Biochemist: The target is Rpl35a from Apansporoblastina: MSCELLEKTTIKGTFVSHRRGQRRLHPKQAILTIDNVYSKDSAEKYLKNAVLFTYTRPEGEVVRIQGRIMAVHGNKGAVRATFERNLNPKAMGQRVFIKLYKVEE

The starting nanobody, numbered sequentially along its chain, is: QVQLQESGGGLVQSGGSLRLSCAASRNHYLNLRMGWYRQAPGNQRELVASIDINDKIYYVDSVKGRFTISRDIAENTVYLQMNSLNPEDTAVYYCKGVWDYPDGMAPYWGKGTQVTVSS

Co-folded model of the target and the binder:
Amino acid sequence: MSCELLEKTTIKGTFVSHRRGQRRLHPKQAILTIDNVYSKDSAEKYLKNAVLFTYTRPEGEVVRIQGRIMAVHGNKGAVRATFERNLNPKAMGQRVFIKLYKVEE
Amino acid sequence: QVQLQESGGGLVQSGGSLRLSCAASRNHYLNLRMGWYRQAPGNQRELVASIDINDKIYYVDSVKGRFTISRDIAENTVYLQMNSLNPEDTAVYYCKGVWDYPDGMAPYWGKGTQVTVSS
């Protein structure tokens, strides 16, 4: 599969919650689920992948918040991600779009 | 590069209907939002309706209940069904799309289609 086609294809997920109680390492991490990913082993392949959260304001402005998957969360396929700014808690339950390319820290 | 082509404009009597279409050229990047804007002579271009990647829809108040935005993802086409038209709806209608690229967002505009509503 060509790299360019993979860059244009995404996998859907869901923003579930913020990570809380983490010591001082990553107070701004978000917990995501990934469609059709239900195990730790399957989730590990998405480490370092770019993630997009996006929505449109009522006045029509598109908001784009990029993120990166940092770690597997639990054993049921969830992951933790950081975003360039914190996701609004009211966005819980909304879609995220996982890119098929990795982003180095 | 995305090209947007509007169609379906024309002359219609007050109270009539038109359906606008906007076909987007194929692009492998994510389409974040499609929208319809309109511009009457001497006025600024205004947002009329939009639909985003999450299927969230917006309408400007003056068209609510009369206009319906929809899309066909398989055909890369967005539609604007315009009912109960009145002369104040006369304008050039533009399609706009916003795509997500690795390094940022890119907006694209169509060339516009004229809608004229006679009394």
């Amino acid at each position: 599969m060509s790299c360019e086609l993979l860059e244009k294809t995404t996998i859907k997920g869901t923003f579930v919650s913020h990570r809380r109680g983490q010591r001082r390492l990553h107070p701004k991490q978000a917990i995501l689920t990934i469609d059709n990913v239900y195990s730790k082993d399957s989730a590990e392949k998405y480490l370092k992948n770019a993630v997009l959260f996006t929505y449109t304001r009522p006045e029509g402005e598109v908001v784009r918040i990029q993120g990166r998957i940092m770690a597997v969360h639990g054993n049921k396929g969830a992951v933790r991600a950081t975003f360039e700014r914190n996701l609004n808690p009211k966005a819980m339950g909304q879609r995220v779009f996982i890119k098929l390319y990795k982003v180095e820290e | 590069q995305v090209q947007l082509q509007e169609s379906g404009g024309g002359l219609v009597q007050s109270g009539g209907s038109l359906r606008l279409s906007c076909a987007a050229s194929r692009n492998h990047y994510l389409n974040l939002r499609m929208g319809w804007y309109r511009q009457a002579p001497g006025n600024q271009r205004e947002l009329v309706a939009s639909i985003d990647i999450n299927d969230k829809i917006y309408y400007v108040d003056s068209v609510k209940g009369r206009f319906t935005i929809s899309r066909d993802i398989a055909e890369n086409t967005v539609y604007l069904q315009m009912n109960s038209l009145n002369p104040e709806d006369t304008a050039v209608y533009y399609c706009k799309g916003v795509w997500d690229y690795p390094d940022g967002m890119a907006p694209y505009w169509g060339k516009g289609t004229q809608v004229t509503v006679s009394s």

Structural biologist: Every structure and every effect on binding here is a computational prediction, not a measurement.

Biochemist: The binder's His28, in CDR1, has no steady contact with the target. Is predicted binding preserved, improved or reduced following H28D?

Structural biologist: Greatly reduced. The variant has no reliable docking position, and the old contacts don't explain why. The starting design remains the baseline.

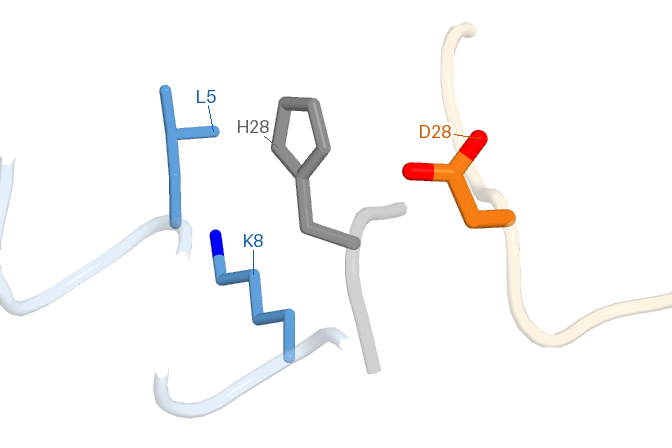
H28D overlaid on the earlier pose near target Leu5 and Lys8, with the old side chain gray, the new one orange and target residues blue. Only one of the repeated predictions is pictured each time, with dashes for its possible hydrogen bonds; only those that persist from model to model count as bonds in the text.

Biochemist: Binder Leu32 and Arg33 rest on target Val62, and Arg33 also lies against Gly60, hydrogen-bonding to its backbone. In CDR3, Asp100 packs on target Arg64 and forms salt bridges with it and Lys99. Do L32M, R33S and D100W together weaken the modelled interaction?

Structural biologist: Yes, severely, and no convincing complex emerges. Serine probably covers less surface, and tryptophan cannot form salt bridges, but I can't apportion the blame.

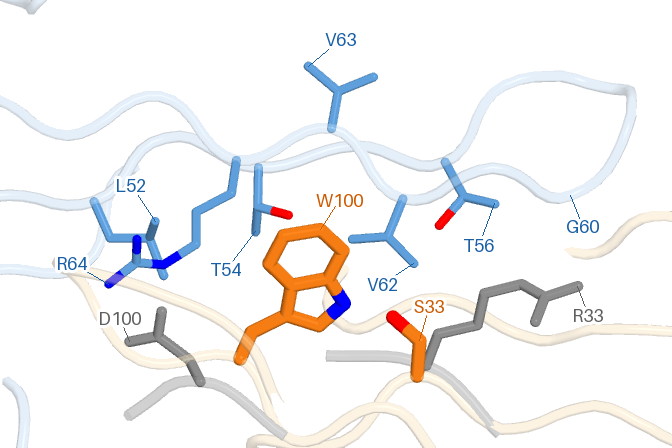
D100W and R33S overlaid on the earlier pose, near target Gly60, Val62 and Arg64.

Biochemist: Give me a call on D100N alone, at the aspartate pairing with target Arg64 and Lys99: keep, cut or indifferent?

Structural biologist: Cut; predicted binding worsens sharply, and the binder can't be placed with confidence. Asparagine is nearly the same size but neutral, which suggests those basic residues need a negative partner.

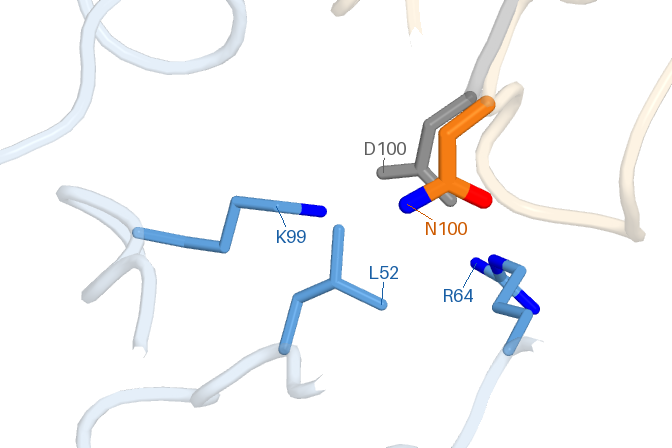
D100N overlaid on the earlier pose, near target Leu52, Arg64 and Lys99.

Biochemist: Binder Ala106, in CDR3, makes no consistent contact. What is the net effect of A106E on computed binding?

Structural biologist: Essentially none, so the baseline stands. The glutamate doesn't engage the target either, and presumably has no partner for its charge.

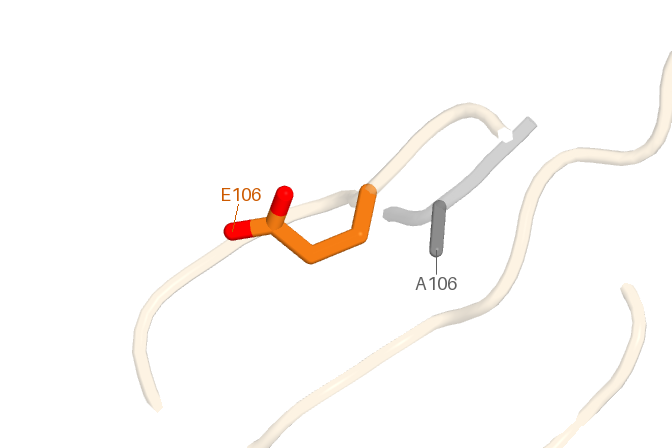
A106E, with no target residue close enough to draw.

Biochemist: Binder His28 and Asn31 lack steady contacts, while Val98 in CDR3 sits against target Val62. What's your best estimate of binding with H28D, N31V and V98I together?

Structural biologist: It strengthens, by this estimate, and all three enter the baseline. Asp28 grazes target Met1, Cys3 and Leu6, Val31 stays clear, and Ile98 only brushes Val62. Binder Pro102 gains packing on the target's Tyr101, while Arg33 loses its hydrogen bond to Gly60. No single replacement can be credited, though H28D fared badly alone, so its effect seems to depend on context.

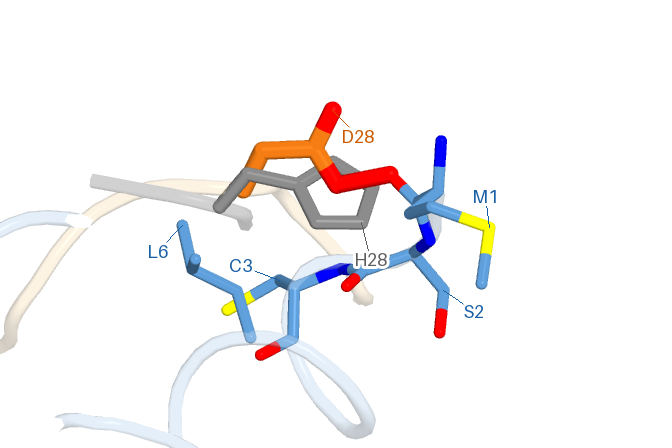
H28D near target Met1, Cys3 and Leu6, with the old binder overlaid on the new pose.

Biochemist: Binder Arg33 now just packs against target Val62. Should I prioritize R33I when choosing which binders to make?

Structural biologist: No particular reason; predicted binding is about unchanged, and the baseline keeps arginine. Isoleucine reaches target Thr56, Gly60 and Val62, but binder Pro102 loses a backbone hydrogen bond to Arg64, perhaps offsetting that. The positive charge looks dispensable.

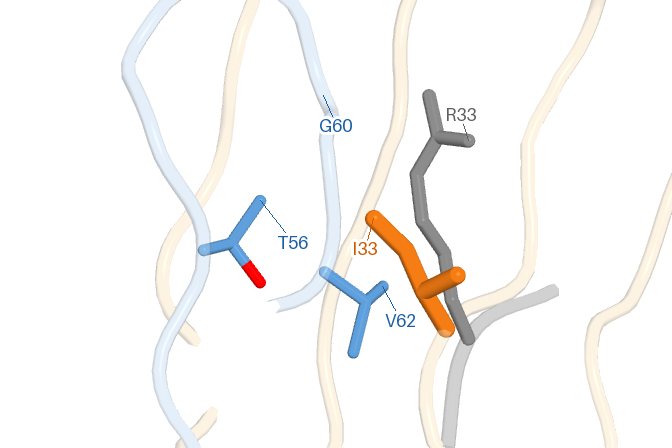
R33I beside target Thr56, Gly60 and Val62.

Biochemist: At that same arginine on target Val62, is predicted binding preserved, improved or reduced following R33Y?

Structural biologist: Improved, and Tyr33 joins the baseline. It covers target Thr56, Gly60 and Val62, and binder Ile98 now packs properly on Val62. Isoleucine at 33 touched the same residues without benefit, so I infer that the broad, flat ring fits better, particularly over a glycine, which leaves its backbone exposed.

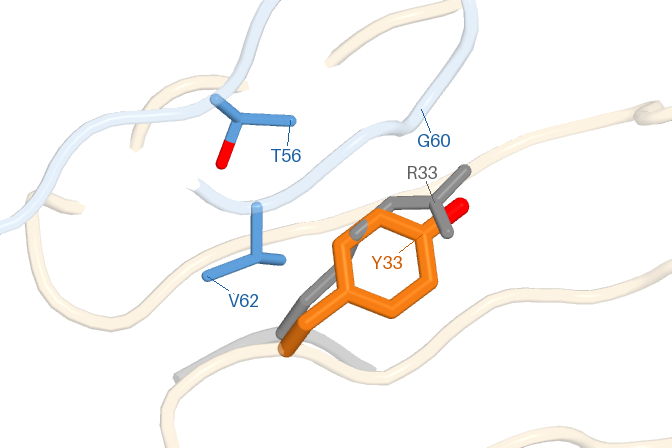
R33Y beside target Thr56, Gly60 and Val62.

Biochemist: Binder Trp99, in CDR3, has no stable target contact. Does W99Y weaken the modelled interaction?

Structural biologist: No, it is predicted to tighten, and we carry Tyr99 forward. The tyrosine makes no steady contact either, but the binder shifts: Pro102 gains packing on target Glu7, and Leu30 leaves target Lys99. The effect is probably indirect, with the smaller ring letting CDR3 settle differently.

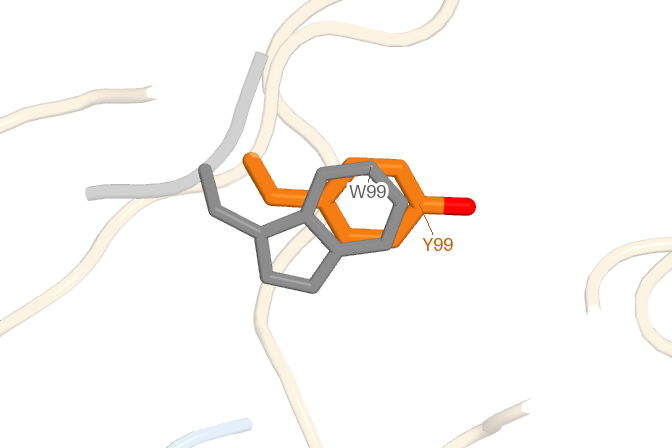
W99Y, with no target residue near enough to show.

Biochemist: Binder Leu32 lies against target Val62. Keep, cut or indifferent on L32Q?

Structural biologist: Cut; computed binding is much worse. Glutamine still touches Val62 and adds hydrogen bonds to target Thr54 and Thr56, but the binder moves. Its Tyr33 slides from Val62 toward Pro58, Asp52 loses its hydrogen bond to Thr56, and Asn54 leaves Phe97. The new polar contacts seem to come at the expense of a better arrangement.

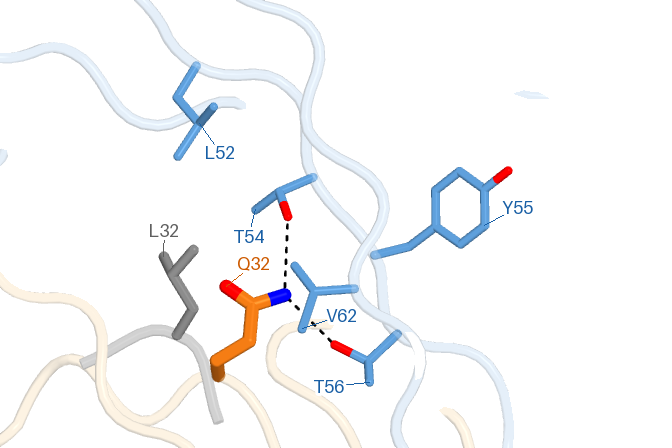
L32Q near target Thr54, Thr56 and Val62.

Biochemist: In CDR2, binder Asp52 packs against target Thr56 and hydrogen-bonds to it. What is the net effect of D52M?

Structural biologist: A large predicted loss. Methionine lies along target Thr56, Arg57 and Pro58 without that bond. The pose shifts, binder Leu32 and Tyr33 come off Val62, and Asn54 loses its bond to the Thr54 backbone. The short polar side chain probably holds the neighbouring contacts in register.

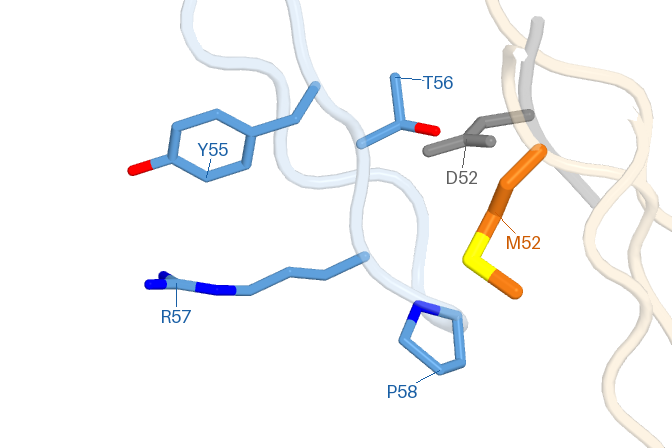
D52M near target Thr56, Arg57 and Pro58.

Biochemist: Binder Asp28 now grazes target Glu7 and Lys8, Tyr29 packs on Glu7, and Gly104 skims Arg64. Would you estimate that D28Y, Y29R and G104W strengthen, weaken or preserve binding?

Structural biologist: They weaken it greatly, by this estimate. Tyr28 packs on target Glu4, Glu7 and Lys8, but Arg29 hardly reaches Glu7 and Trp104 finds no steady partner. The binder repositions, losing Asp100's packing and its own Tyr101's backbone hydrogen bond, both with target Arg64. Framework Leu47 also leaves target Glu59. Disturbing the Arg64 contacts may be the cost, though the responsible replacement is unclear.

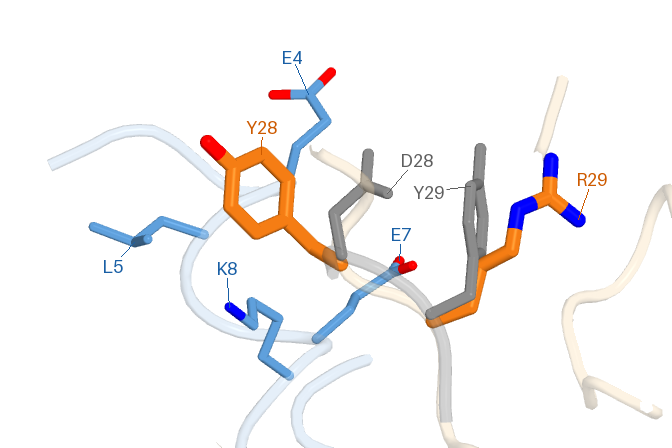
D28Y and Y29R near target Glu4, Glu7 and Lys8.

Biochemist: Binder Leu30 rests on target Thr10. Asn54 bonds to the target's Thr54 backbone and packs on Phe97, while Pro102 touches target Glu7 and Tyr101. Should I prioritize L30F with N54R and P102L?

Structural biologist: No, deprioritize it; predicted binding falls. Phe30 packs on target Lys8, Thr10, Leu52 and Phe97. Arg54 bonds to the backbone at Thr54 and Arg95, and Leu102 packs on Leu6 and Tyr101. New backbone hydrogen bonds also form with the target's N-terminal stretch, yet binder Asp100 stops packing on Arg64. These contacts don't readily explain the decline, but they show that touching more needn't help.

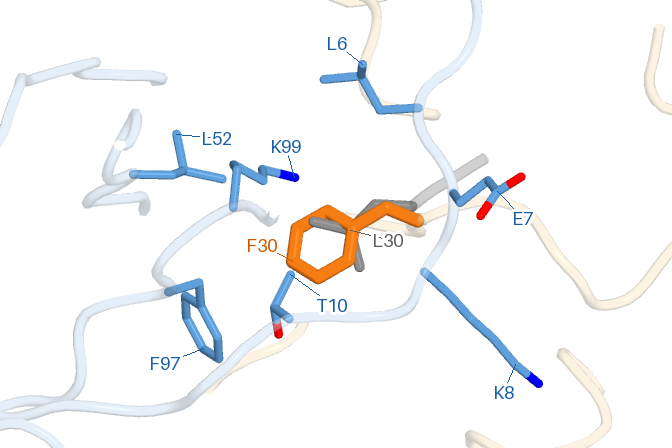
L30F among target Lys8, Thr10, Leu52 and Phe97.

Biochemist: Back to binder Leu32, on target Val62. Is predicted binding preserved, improved or reduced following L32V?

Structural biologist: Roughly preserved, so leucine stays. Valine only brushes target Leu52 and Val62. Binder Asp100 and Met105 gain packing on Leu52, while Asp100 loses its packing on Arg64. Set beside glutamine, this suggests nonpolar character matters more here than exact size.

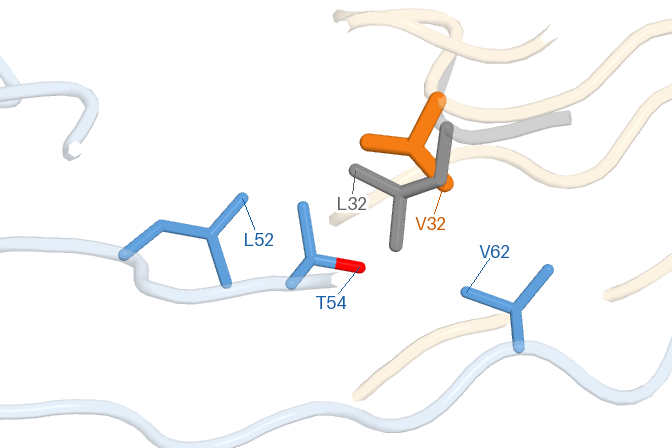
L32V near target Leu52, Thr54 and Val62.

Biochemist: Binder Asp28 lightly touches target Glu7 and Lys8, Tyr99 has no steady contact, and Met105 packs on Val62 and Arg64. Do D28H, Y99W and M105L weaken the modelled interaction?

Structural biologist: Yes, they do. Leu105 keeps both contacts, and neither His28 nor Trp99 engages the target. The pose shifts, with binder Leu32 gaining target Thr54 and Pro102 losing target Glu7 and Tyr101. Undoing the earlier gain from W99Y could contribute, so I wouldn't single out the leucine.

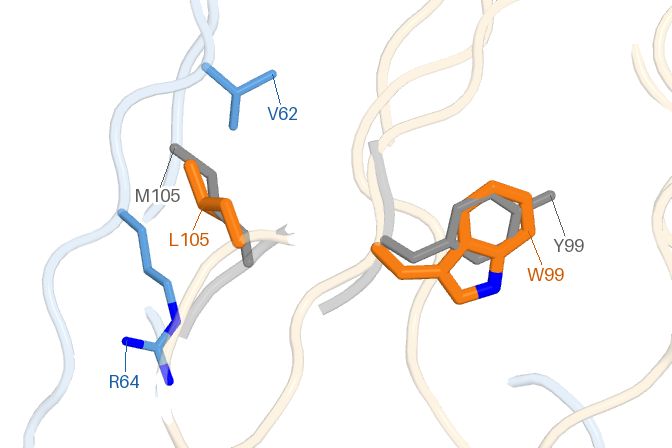
M105L and Y99W, with target Val62 and Arg64.

Biochemist: Binder Asp52 still holds target Thr56 by a hydrogen bond and packing. Keep, cut or indifferent on D52S?

Structural biologist: Cut; predicted binding worsens, though less than with methionine. Serine scarcely reaches Thr56. Binder Leu32 and Tyr33 again leave Val62, with Tyr33 moving to target Pro58 and Glu59, and Asp100 loses packing on Arg64. Polarity alone seems insufficient; aspartate's reach or charge probably matters.

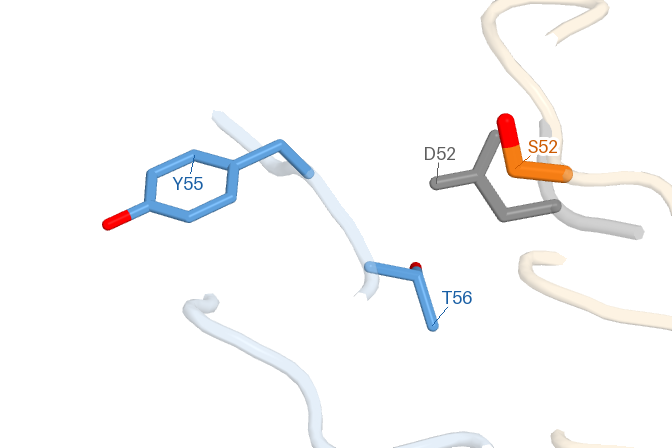
D52S near target Tyr55 and Thr56.

Biochemist: Binder Asp103, in CDR3, has no lasting target contact. What is the net effect of D103Y on computed binding?

Structural biologist: No appreciable effect, and the baseline is unchanged. The tyrosine also stays clear, which probably explains the tolerance. A salt bridge appears between binder Arg26 and target Glu4, without evident benefit.

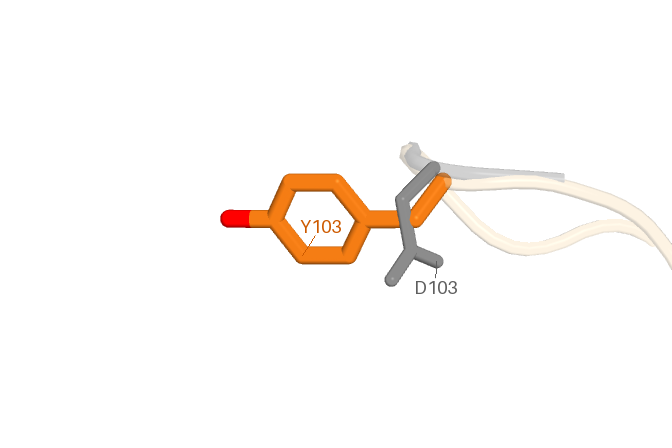
D103Y, with no target residue within drawing range.

Biochemist: Binder Asp52 bonds to target Thr56, Asn54 meets the Thr54 backbone and Phe97, and Gly104 skims Arg64. What's your best estimate for D52N, N54R and G104P together?

Structural biologist: Binding weakens drastically, by this estimate, with no dependable pose to inspect. Altering two CDR2 contacts could be responsible, as could proline constraining CDR3 where glycine was flexible. This variant can't separate them.

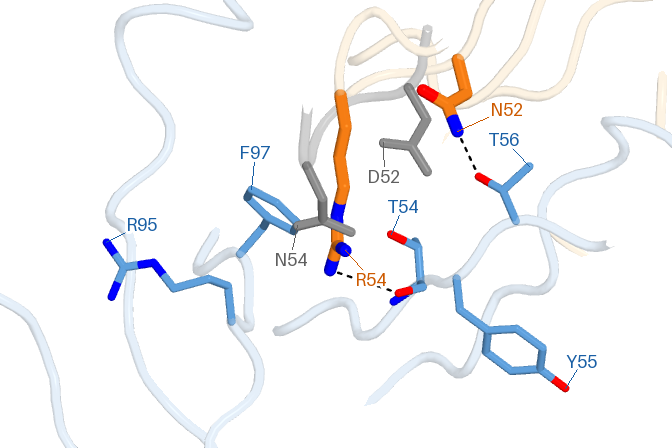
N54R and D52N near target Thr54, Thr56, Arg95 and Phe97.

Biochemist: Which design is best overall?

Structural biologist: The one carrying H28D, N31V, R33Y, V98I and W99Y. Its predicted binding is far better than the start's, and its interface is modelled with confidence. Its sequence is: QVQLQESGGGLVQSGGSLRLSCAASRNDYLVLYMGWYRQAPGNQRELVASIDINDKIYYVDSVKGRFTISRDIAENTVYLQMNSLNPEDTAVYYCKGIYDYPDGMAPYWGKGTQVTVSS

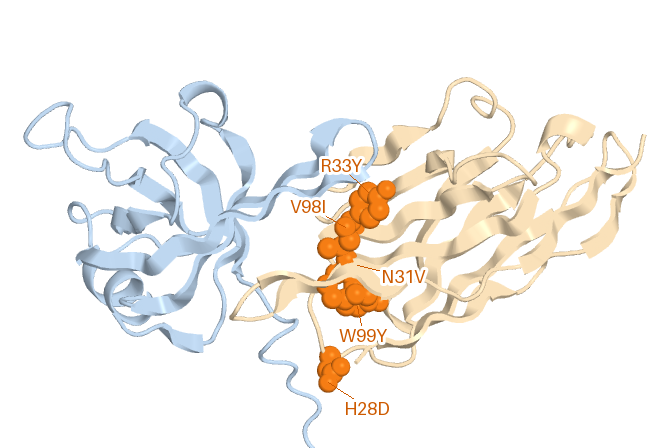
The whole final complex, with the target pale blue, the binder pale orange and side chains that differ from the start as orange spheres.

Biochemist: What does this target want from a binder?

Structural biologist: The predictions favor nonpolar cover over target Val62, supplied by binder Leu32, Tyr33, Ile98 and Met105, with the aromatic ring at 33 extending across Thr56 and Gly60. They favor polar anchors on either side: binder Asp100, negatively charged against target Arg64 and Lys99, and Asp52, hydrogen-bonded to Thr56.

Around that core, binder Ile53 and Asn54 pack on target Phe97, and Asn54, Lys56 and Tyr101 make hydrogen bonds involving backbone atoms with target Thr54, Thr56 and Arg64, respectively. Binder Asn27, Tyr29, Leu30 and Pro102 meet the target loop at Glu7, Lys8 and Thr10. Tyrosine is preferred to tryptophan at binder position 99 despite making no steady contact, while positions 103 and 106 tolerate the replacements tried.

The predictions argue against neutralizing Asp100, replacing Asp52 or putting polar glutamine at 32, and against adding contacts that draw the binder off target Val62.